Tuning a minibinder against a bacterial nucleotidyltransferase

The target is a bacterial nucleotidyltransferase: MDNNLRWVQRFQNFDDALKTFSRVFERYQATPNDEVIQIALIQAFEFTFEIAWKTMKDFLEYEGYSGAGNSKQTVRVAFQAGLIANAEGWMAAIARRNMTSHVYNAVVLQETIDFIRDEFKPLVQALYNKLSDQLNSKQ

The starting minibinder: MEEEDDEEEFERRRKRIAQVFEILAEFYQIRVKDDYSPEDIFADLEKFIFIFFLVLKREGVDEEIAEEVRALFEEVLEYMKEIFEEERRQ

Predicted complex (target, then binder):
């Protein structure tokens, strides 16, 4: 295993972030109406999303793909490369991330929580599994 | 006499607030390992201040008091940014 590669180092941090996200999600499932835990889950989403797409970018650059600059560009290249299967889901995650940085009413909060539970969690798990397979299969 | 329920509720609120900041600290430690820039760190602290303010309002703290706390934290943050910028210039 080549731990000096930039994408591998970031993937290790992505793994840590996903573990923390999973613990927060379990707390949310135990008390889904606790607004403080909902706020924590949104922060876990923002943080995990950030490192997930940056891990995509680092991996794609290591594999020789060009054009992965910002999060939208990175998602497009990741889909073209076969790293992700659901580009529309990741584009929705970008849009949701952009809506969470300010004060929102209770409807926006609930819609964001629903998106994290129903859409983001499967998306980020699938990416993690794909990158983990790439790491293990690269000798 | 009266306020045992108030003290239990206060302790419960403190525990919930601490849970949020414990989670944020875990993510912050991950970002530091990831060669995170000082600008990213300051942006995270700004979000911390915003979340703290939001939690105070949701827990029923008087809006004027919550705003004064937020403003104090933001003033401290701006001072820290200035110190950091001065060190980068030498």
């Amino acid at each position: 295993m080549d731990n000096n590669l930039r994408w591998v180092q970031r993937f290790q941090n992505f793994d840590d972030a996903l573990k923390t996200f999973s613990r927060v999600f379990e707390r949310y499932q135990a008390t889904p109406n606790d607004e403080v835990i909902q706020i924590a889950l949104i922060q876990a989403f923002e943080f995990t999303f950030e490192i997930a797409w940056k891990t995509m970018k680092d991996f794609l650059e290591y594999e020789g793909y060009s054009g992965a600059g910002n999060s939208k560009q990175t998602v497009r290249v990741a889909f073209q490369a076969g790293l992700i299967a659901n580009a529309e889901g990741w584009m929705a995650a970008i849009a949701r991330r952009n809506m969470t940085s300010h004060v929102y009413n209770a409807v926006v909060l609930q819609e964001t929580i629903d998106f994290i539970r129903d859409e983001f969690k499967p998306l980020v798990q699938a990416l993690y599994n794909k990158l983990s397979d790439q790491l293990n299969s690269k000798q | 006499m009266e306020e045992e329920d108030d003290e239990e509720e206060f302790e419960r609120r403190r525990k919930r607030i601490a849970q949020v900041f414990e989670i944020l600290a875990e993510f912050y430690q991950i970002r530091v390992k990831d060669d995170y820039s000082p600008e990213d760190i300051f942006a995270d602290l700004e979000k911390f201040i915003f979340i703290f303010f939001l939690v105070l309002k949701r827990e029923g703290v008087d809006e004027e008091i919550a705003e004064e706390v937020r403003a104090l934290f933001e003033e401290v943050l701006e001072y820290m940014k200035e110190i950091f910028e001065e060190e980068r210039r030498q």

All structures and effects on binding described here come from computation, not from experiment.

The first variant makes the substitution R58V in the binder's second helix, where the arginine rests against the target's E35 and forms a salt bridge with it. The result is expected to be a stronger binder, and V58 is kept. The valine only grazes target E35 and V36, while binder D35 gains a salt bridge to target R6. A compact side chain may let the helix settle more comfortably.

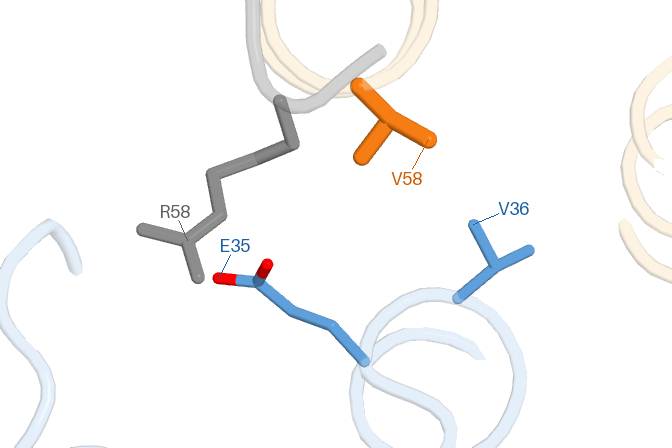
R58V beside target E35 and V36, with the old side chain in gray, the new one in orange and target residues in blue. Each close-up shows one of several predicted models, with close polar atoms joined by dashes; only those that persist from model to model count as bonds in the text.

Next is V20R in the first helix, replacing a valine that lies against the target's V36. This is predicted to be severely damaging, and valine stays. The binder can no longer be placed reliably on the target, probably because a long, charged side chain fits poorly against this small hydrophobic patch.

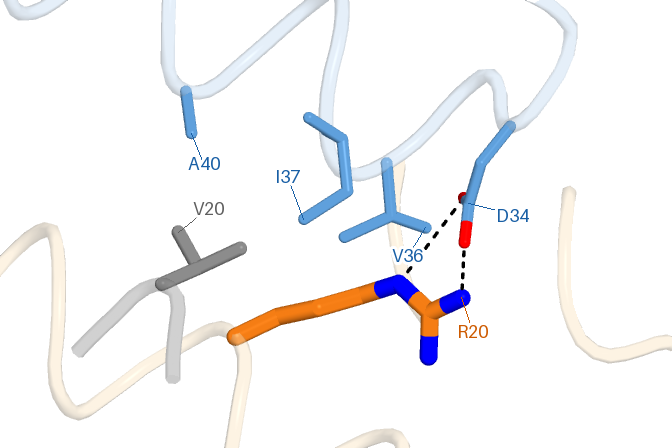
V20R with target D34, V36, I37 and A40.

L24Y changes a first-helix leucine that contacts target Q43. The substitution is predicted to be neutral and is not adopted. The tyrosine finds no consistent partner, which suggests that the leucine's contact contributes little.

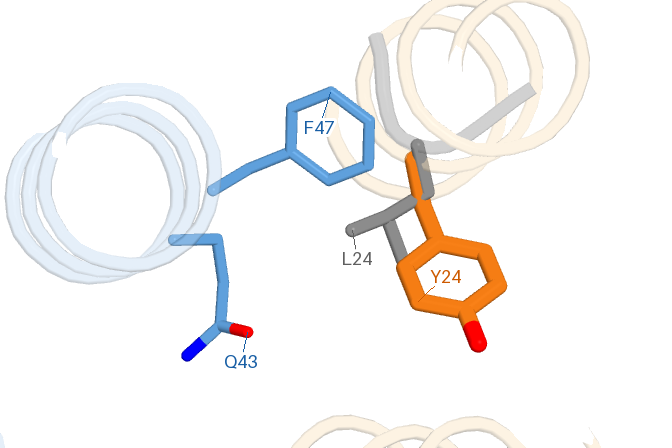
L24Y with target Q43 and F47.

R31A and E82K come together. Binder R31, in the first helix, leans on target F47 and sits near the similarly charged K54, while E82 in the third helix makes no lasting contact. The pair underperforms in silico and is dropped. The model gives no dependable binding mode, so the contacts cannot say which substitution is responsible.

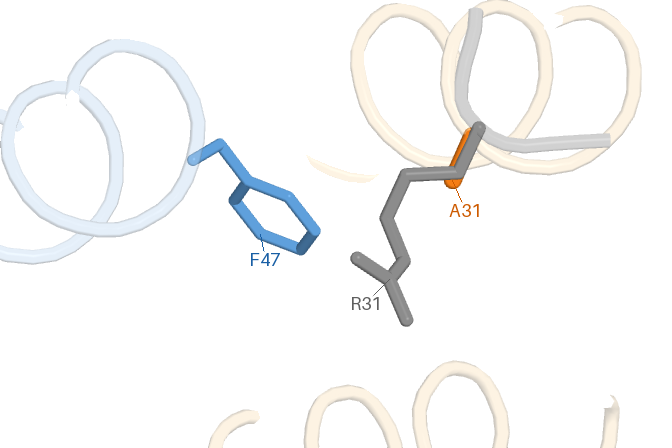
R31A with target F47.

Another variant combines R31F with V58A, replacing the arginine on target F47 and the valine that grazes target E35 and V36. It is expected to be a much weaker binder and is set aside. Its placement is uncertain. A rigid ring might crowd F47, or alanine might leave too little at position 58, but the two effects cannot be separated.

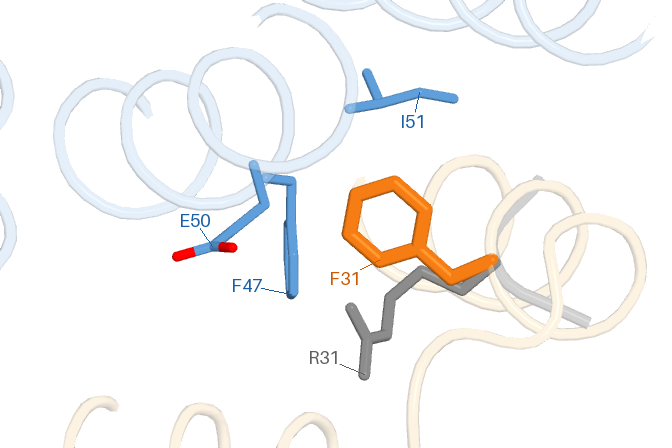
R31F with target F47, E50 and I51.

V55I and E68M alter residues in the second and third helices, neither of which touches the target consistently. Both are predicted to be tolerated, with no clear gain, and neither is kept. I55 just reaches target I39, while M68 stays out of the interface.

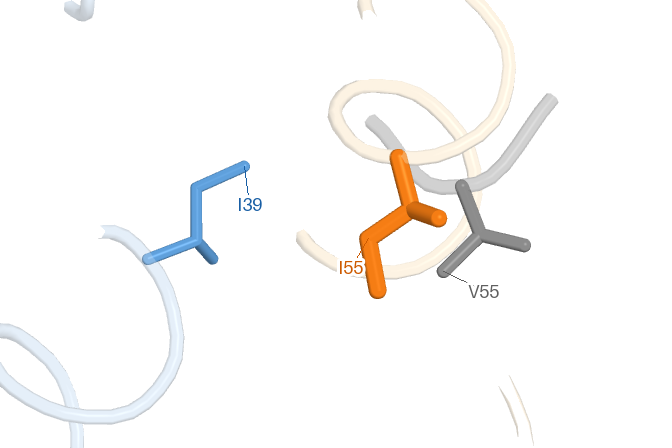
V55I, from the variant with E68M, beside target I39.

V55I is then tried alone, again replacing a valine with no regular partner. It performs on a par with the best design so far in silico, so valine remains. The isoleucine now sits against target I39, but this extra hydrophobic contact seems too minor to matter.

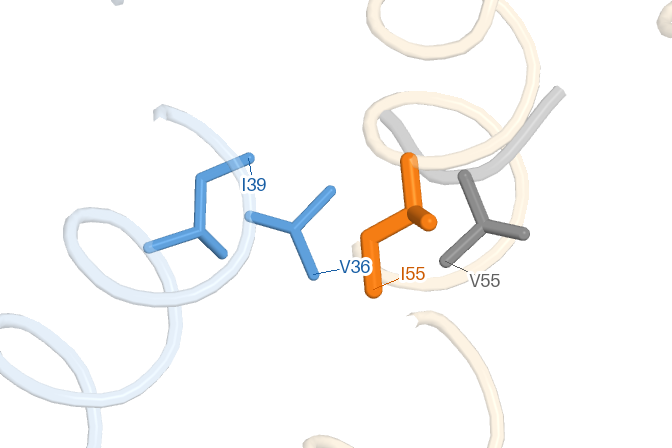
V55I with target V36 and I39.

The next variant pairs I23L in the first helix with L54R in the second. I23 rests on target V24, and L54 brushes target I39. Predicted binding is essentially unchanged, and the pair is left behind. L23 contacts target V24 and R27, and R54 forms a salt bridge with target E35 while lying against I39 and Y104. Binder D35 loses its bridge to target R6, so gains and losses may cancel.

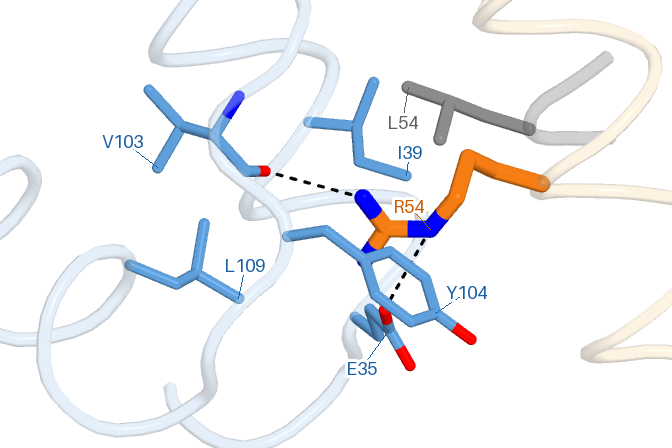
L54R with target E35, I39, V103, Y104 and L109.

D35Q replaces the loop aspartate paired with target R6, and F50V a second-helix phenylalanine with no stable contact. The combination is predicted to be tolerated but no better, and is not carried forward. Q35 lightly touches target R10 and K54, V50 meets target Y104, and binder D34 picks up target I51. The R6 bridge appears to be replaceable.

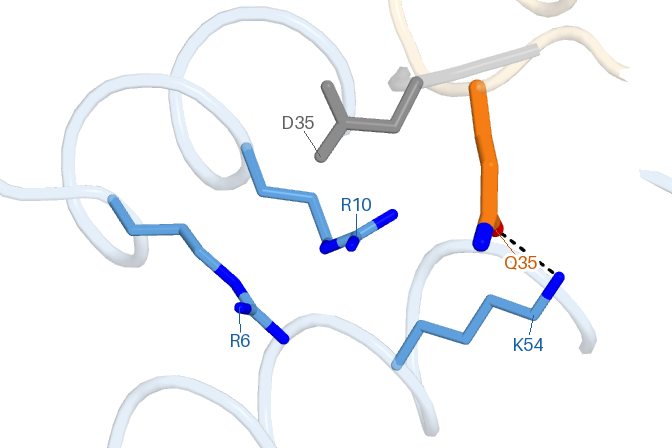
D35Q with target R6, R10 and K54.

E26D and L54S follow. In the first helix, E26 lies against target T20, hydrogen-bonds to it and forms a salt bridge with R23; L54 brushes target I39. This variant is expected to be a weaker binder and is discarded. D26 keeps the R23 bridge but loses T20, S54 has no steady partner, and binder D35 lets go of target R6. Both new side chains may be too short for their sites, though either could account for the drop.

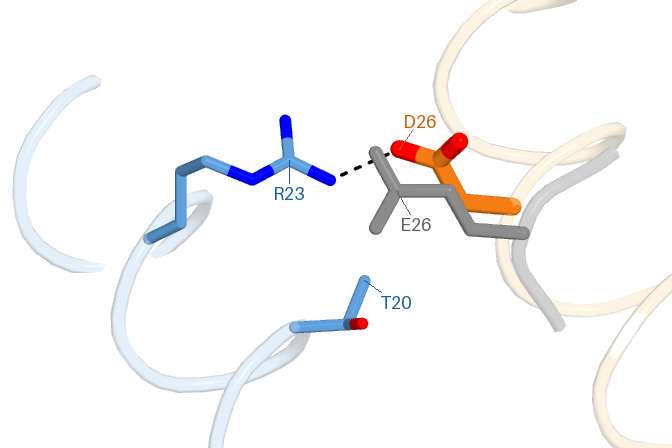
E26D with target T20 and R23.

R31I, on its own, replaces the arginine that leans on target F47 near K54. It is predicted to be damaging, so arginine stays. No reliable complex emerges. Removing a possible charge repulsion is evidently not enough, and isoleucine's bulk close to the backbone may fit awkwardly against F47.

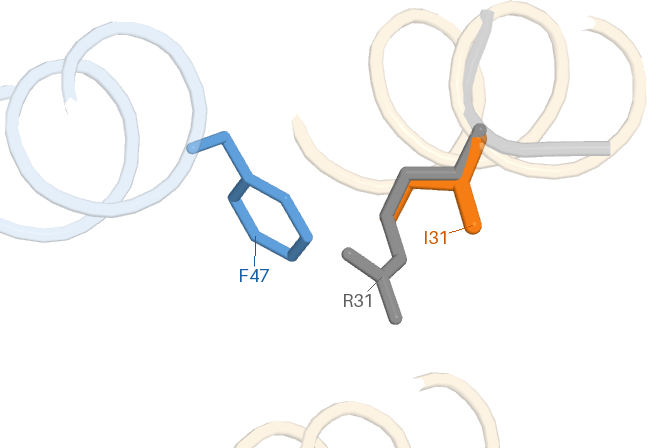
R31I with target F47.

F27L and I51G are made together. F27, in the first helix, nestles among target A17, T20, A44 and F47, and I51, in the second, contacts Q43. The variant underperforms badly in silico and is dropped. The binder has no well-defined position. Leucine may fill the site poorly, and glycine both removes a contact and tends to destabilize helices, so either is a plausible cause.

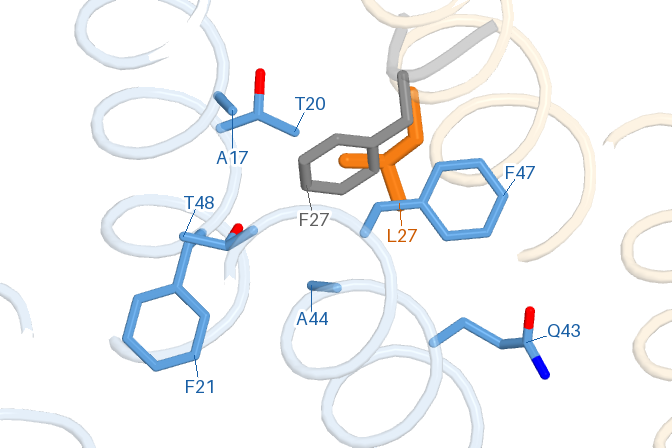
F27L with target A17, T20, F21, Q43, A44, F47 and T48.

Q19G is now combined with I23L, both in the first helix. Q19 hydrogen-bonds to target R27, and I23 rests on target V24. Together they are predicted to be advantageous, and both join the best design so far. G19 hardly meets R27, L23 stays on V24, and binder F27 gains target F21. The helix may be seating slightly differently. I23L brought no gain alongside L54R, but that does not establish that the glycine deserves the credit.

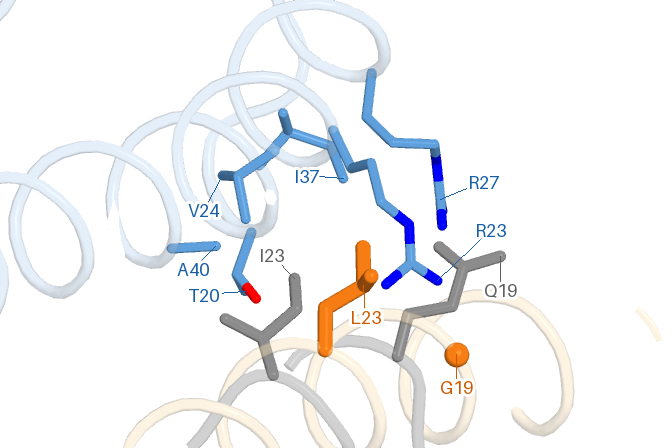
I23L and Q19G with target T20, R23, V24, R27, I37 and A40.

The following variant carries F27M and Y36D. F27 now contacts target A17, T20, F21, A44 and F47, while Y36 in the loop has no lasting partner. It outperforms the best design so far in silico, and both substitutions are kept. M27 lies against target T20, A40, Q43, A44 and F47, and D36 forms a salt bridge with target R10. Binder Y28 gains a hydrogen bond to target Q43, binder D34 gains a backbone hydrogen bond to R10, and binder R31 comes near the positive target R97. The binder's E26 stops packing against target T20, its I30 leaves N13, and its D35 leaves R6. Methionine's flexibility and the added negative charge by R10 could each help.

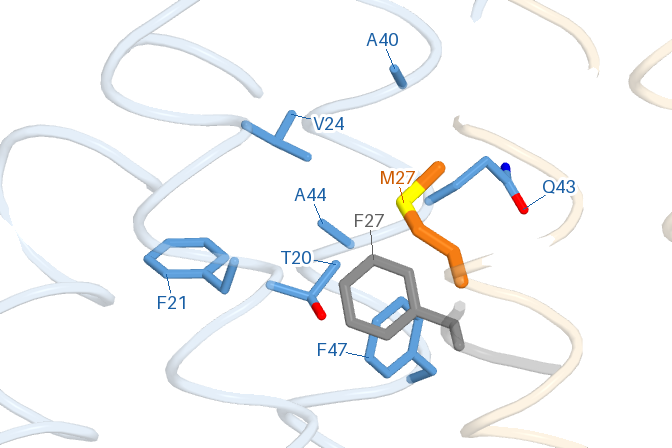
F27M with target T20, F21, V24, A40, Q43, A44 and F47.

E22P and R31M both fall in the first helix. E22 has no consistent target contact, and R31 leans on target F47 near R97. The pair is expected to give a far weaker binder and is not kept. P22 remains unengaged, yet M31 touches target F47, E50 and I51, binder L24 gains target A40 and Q43, and E26 regains its packing on target T20. These contacts do not explain the loss. Proline disrupting the helix is a likely cause, although methionine is not cleared.

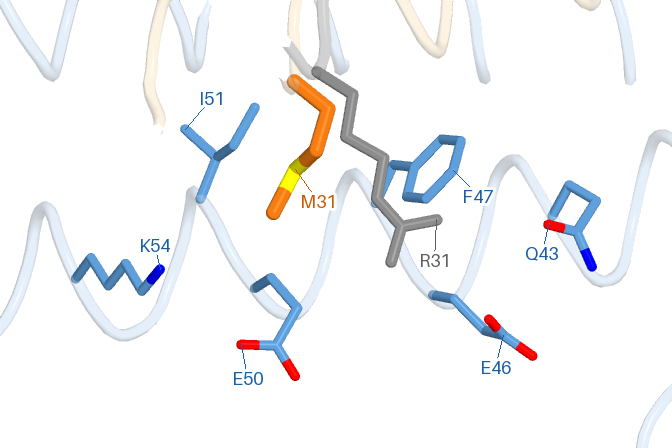
R31M with target Q43, E46, F47, E50, I51 and K54.

V20I is paired with R31A, changing the valine on target V36 and the arginine on target F47 near R97. This is predicted to be advantageous, and both are adopted. I20 stays on V36, A31 still touches F47 without bringing a positive charge near R97, and binder Y28 now also lies against F47. Alanine may make room for the tyrosine. Since R31A underperformed earlier with E82K, its effect may depend on its neighbors, or the accompanying substitutions may decide both outcomes.

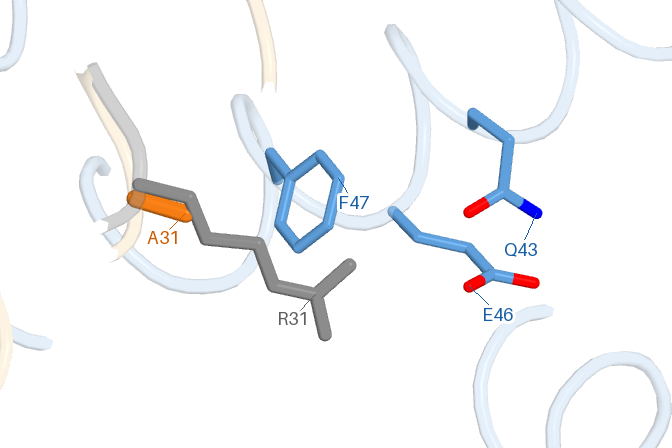
R31A, from the variant with V20I, beside target Q43, E46 and F47.

That variant is the best overall. It carries Q19G, V20I, I23L, F27M, R31A, Y36D and R58V, has a confidently modelled interface, and is expected to be a much stronger binder than the starting design.

Its sequence: MEEEDDEEEFERRRKRIAGIFELLAEMYQIAVKDDDSPEDIFADLEKFIFIFFLVLKVEGVDEEIAEEVRALFEEVLEYMKEIFEEERRQ

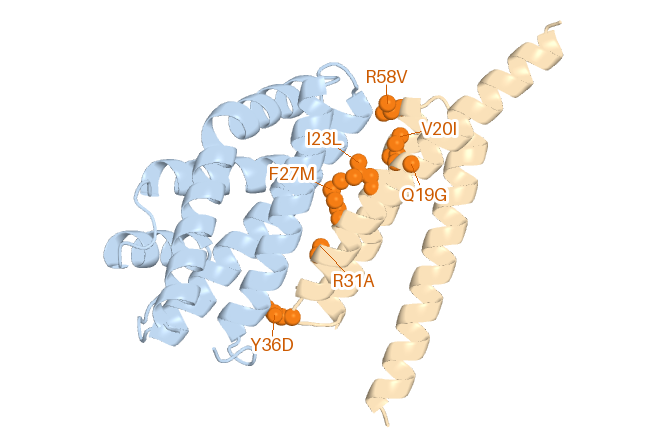
The final complex, with the target in pale blue, the binder in pale orange and side chains that differ from the start as orange spheres.

For this target, the predictions favor a first helix that presents a mostly hydrophobic face. Binder I20 and L23 cover target V36 and V24, flexible M27 lies across A40, Q43, A44 and F47, and Y28 and a small A31 share F47. On the second helix, binder I51 meets target Q43 and L54 meets I39, while V55 and a compact V58 sit by V36.

Around this core, the favored design matches charges. Binder E26 reaches target T20 and R23, and the acidic D34 and D36 engage target R10. Binder R16, K33 and K47 pair with target D34, D16 and E46, though these three are never varied.

The predictions argue most directly against arginine at binder position 20 and isoleucine at 31. Paired substitutions also suggest caution with a ring at 31, shorter side chains at 26 and 54, leucine at 27, proline at 22 and glycine at 51, although glycine is accommodated at 19. Added contacts alone, as at position 55, do not ensure better predicted binding.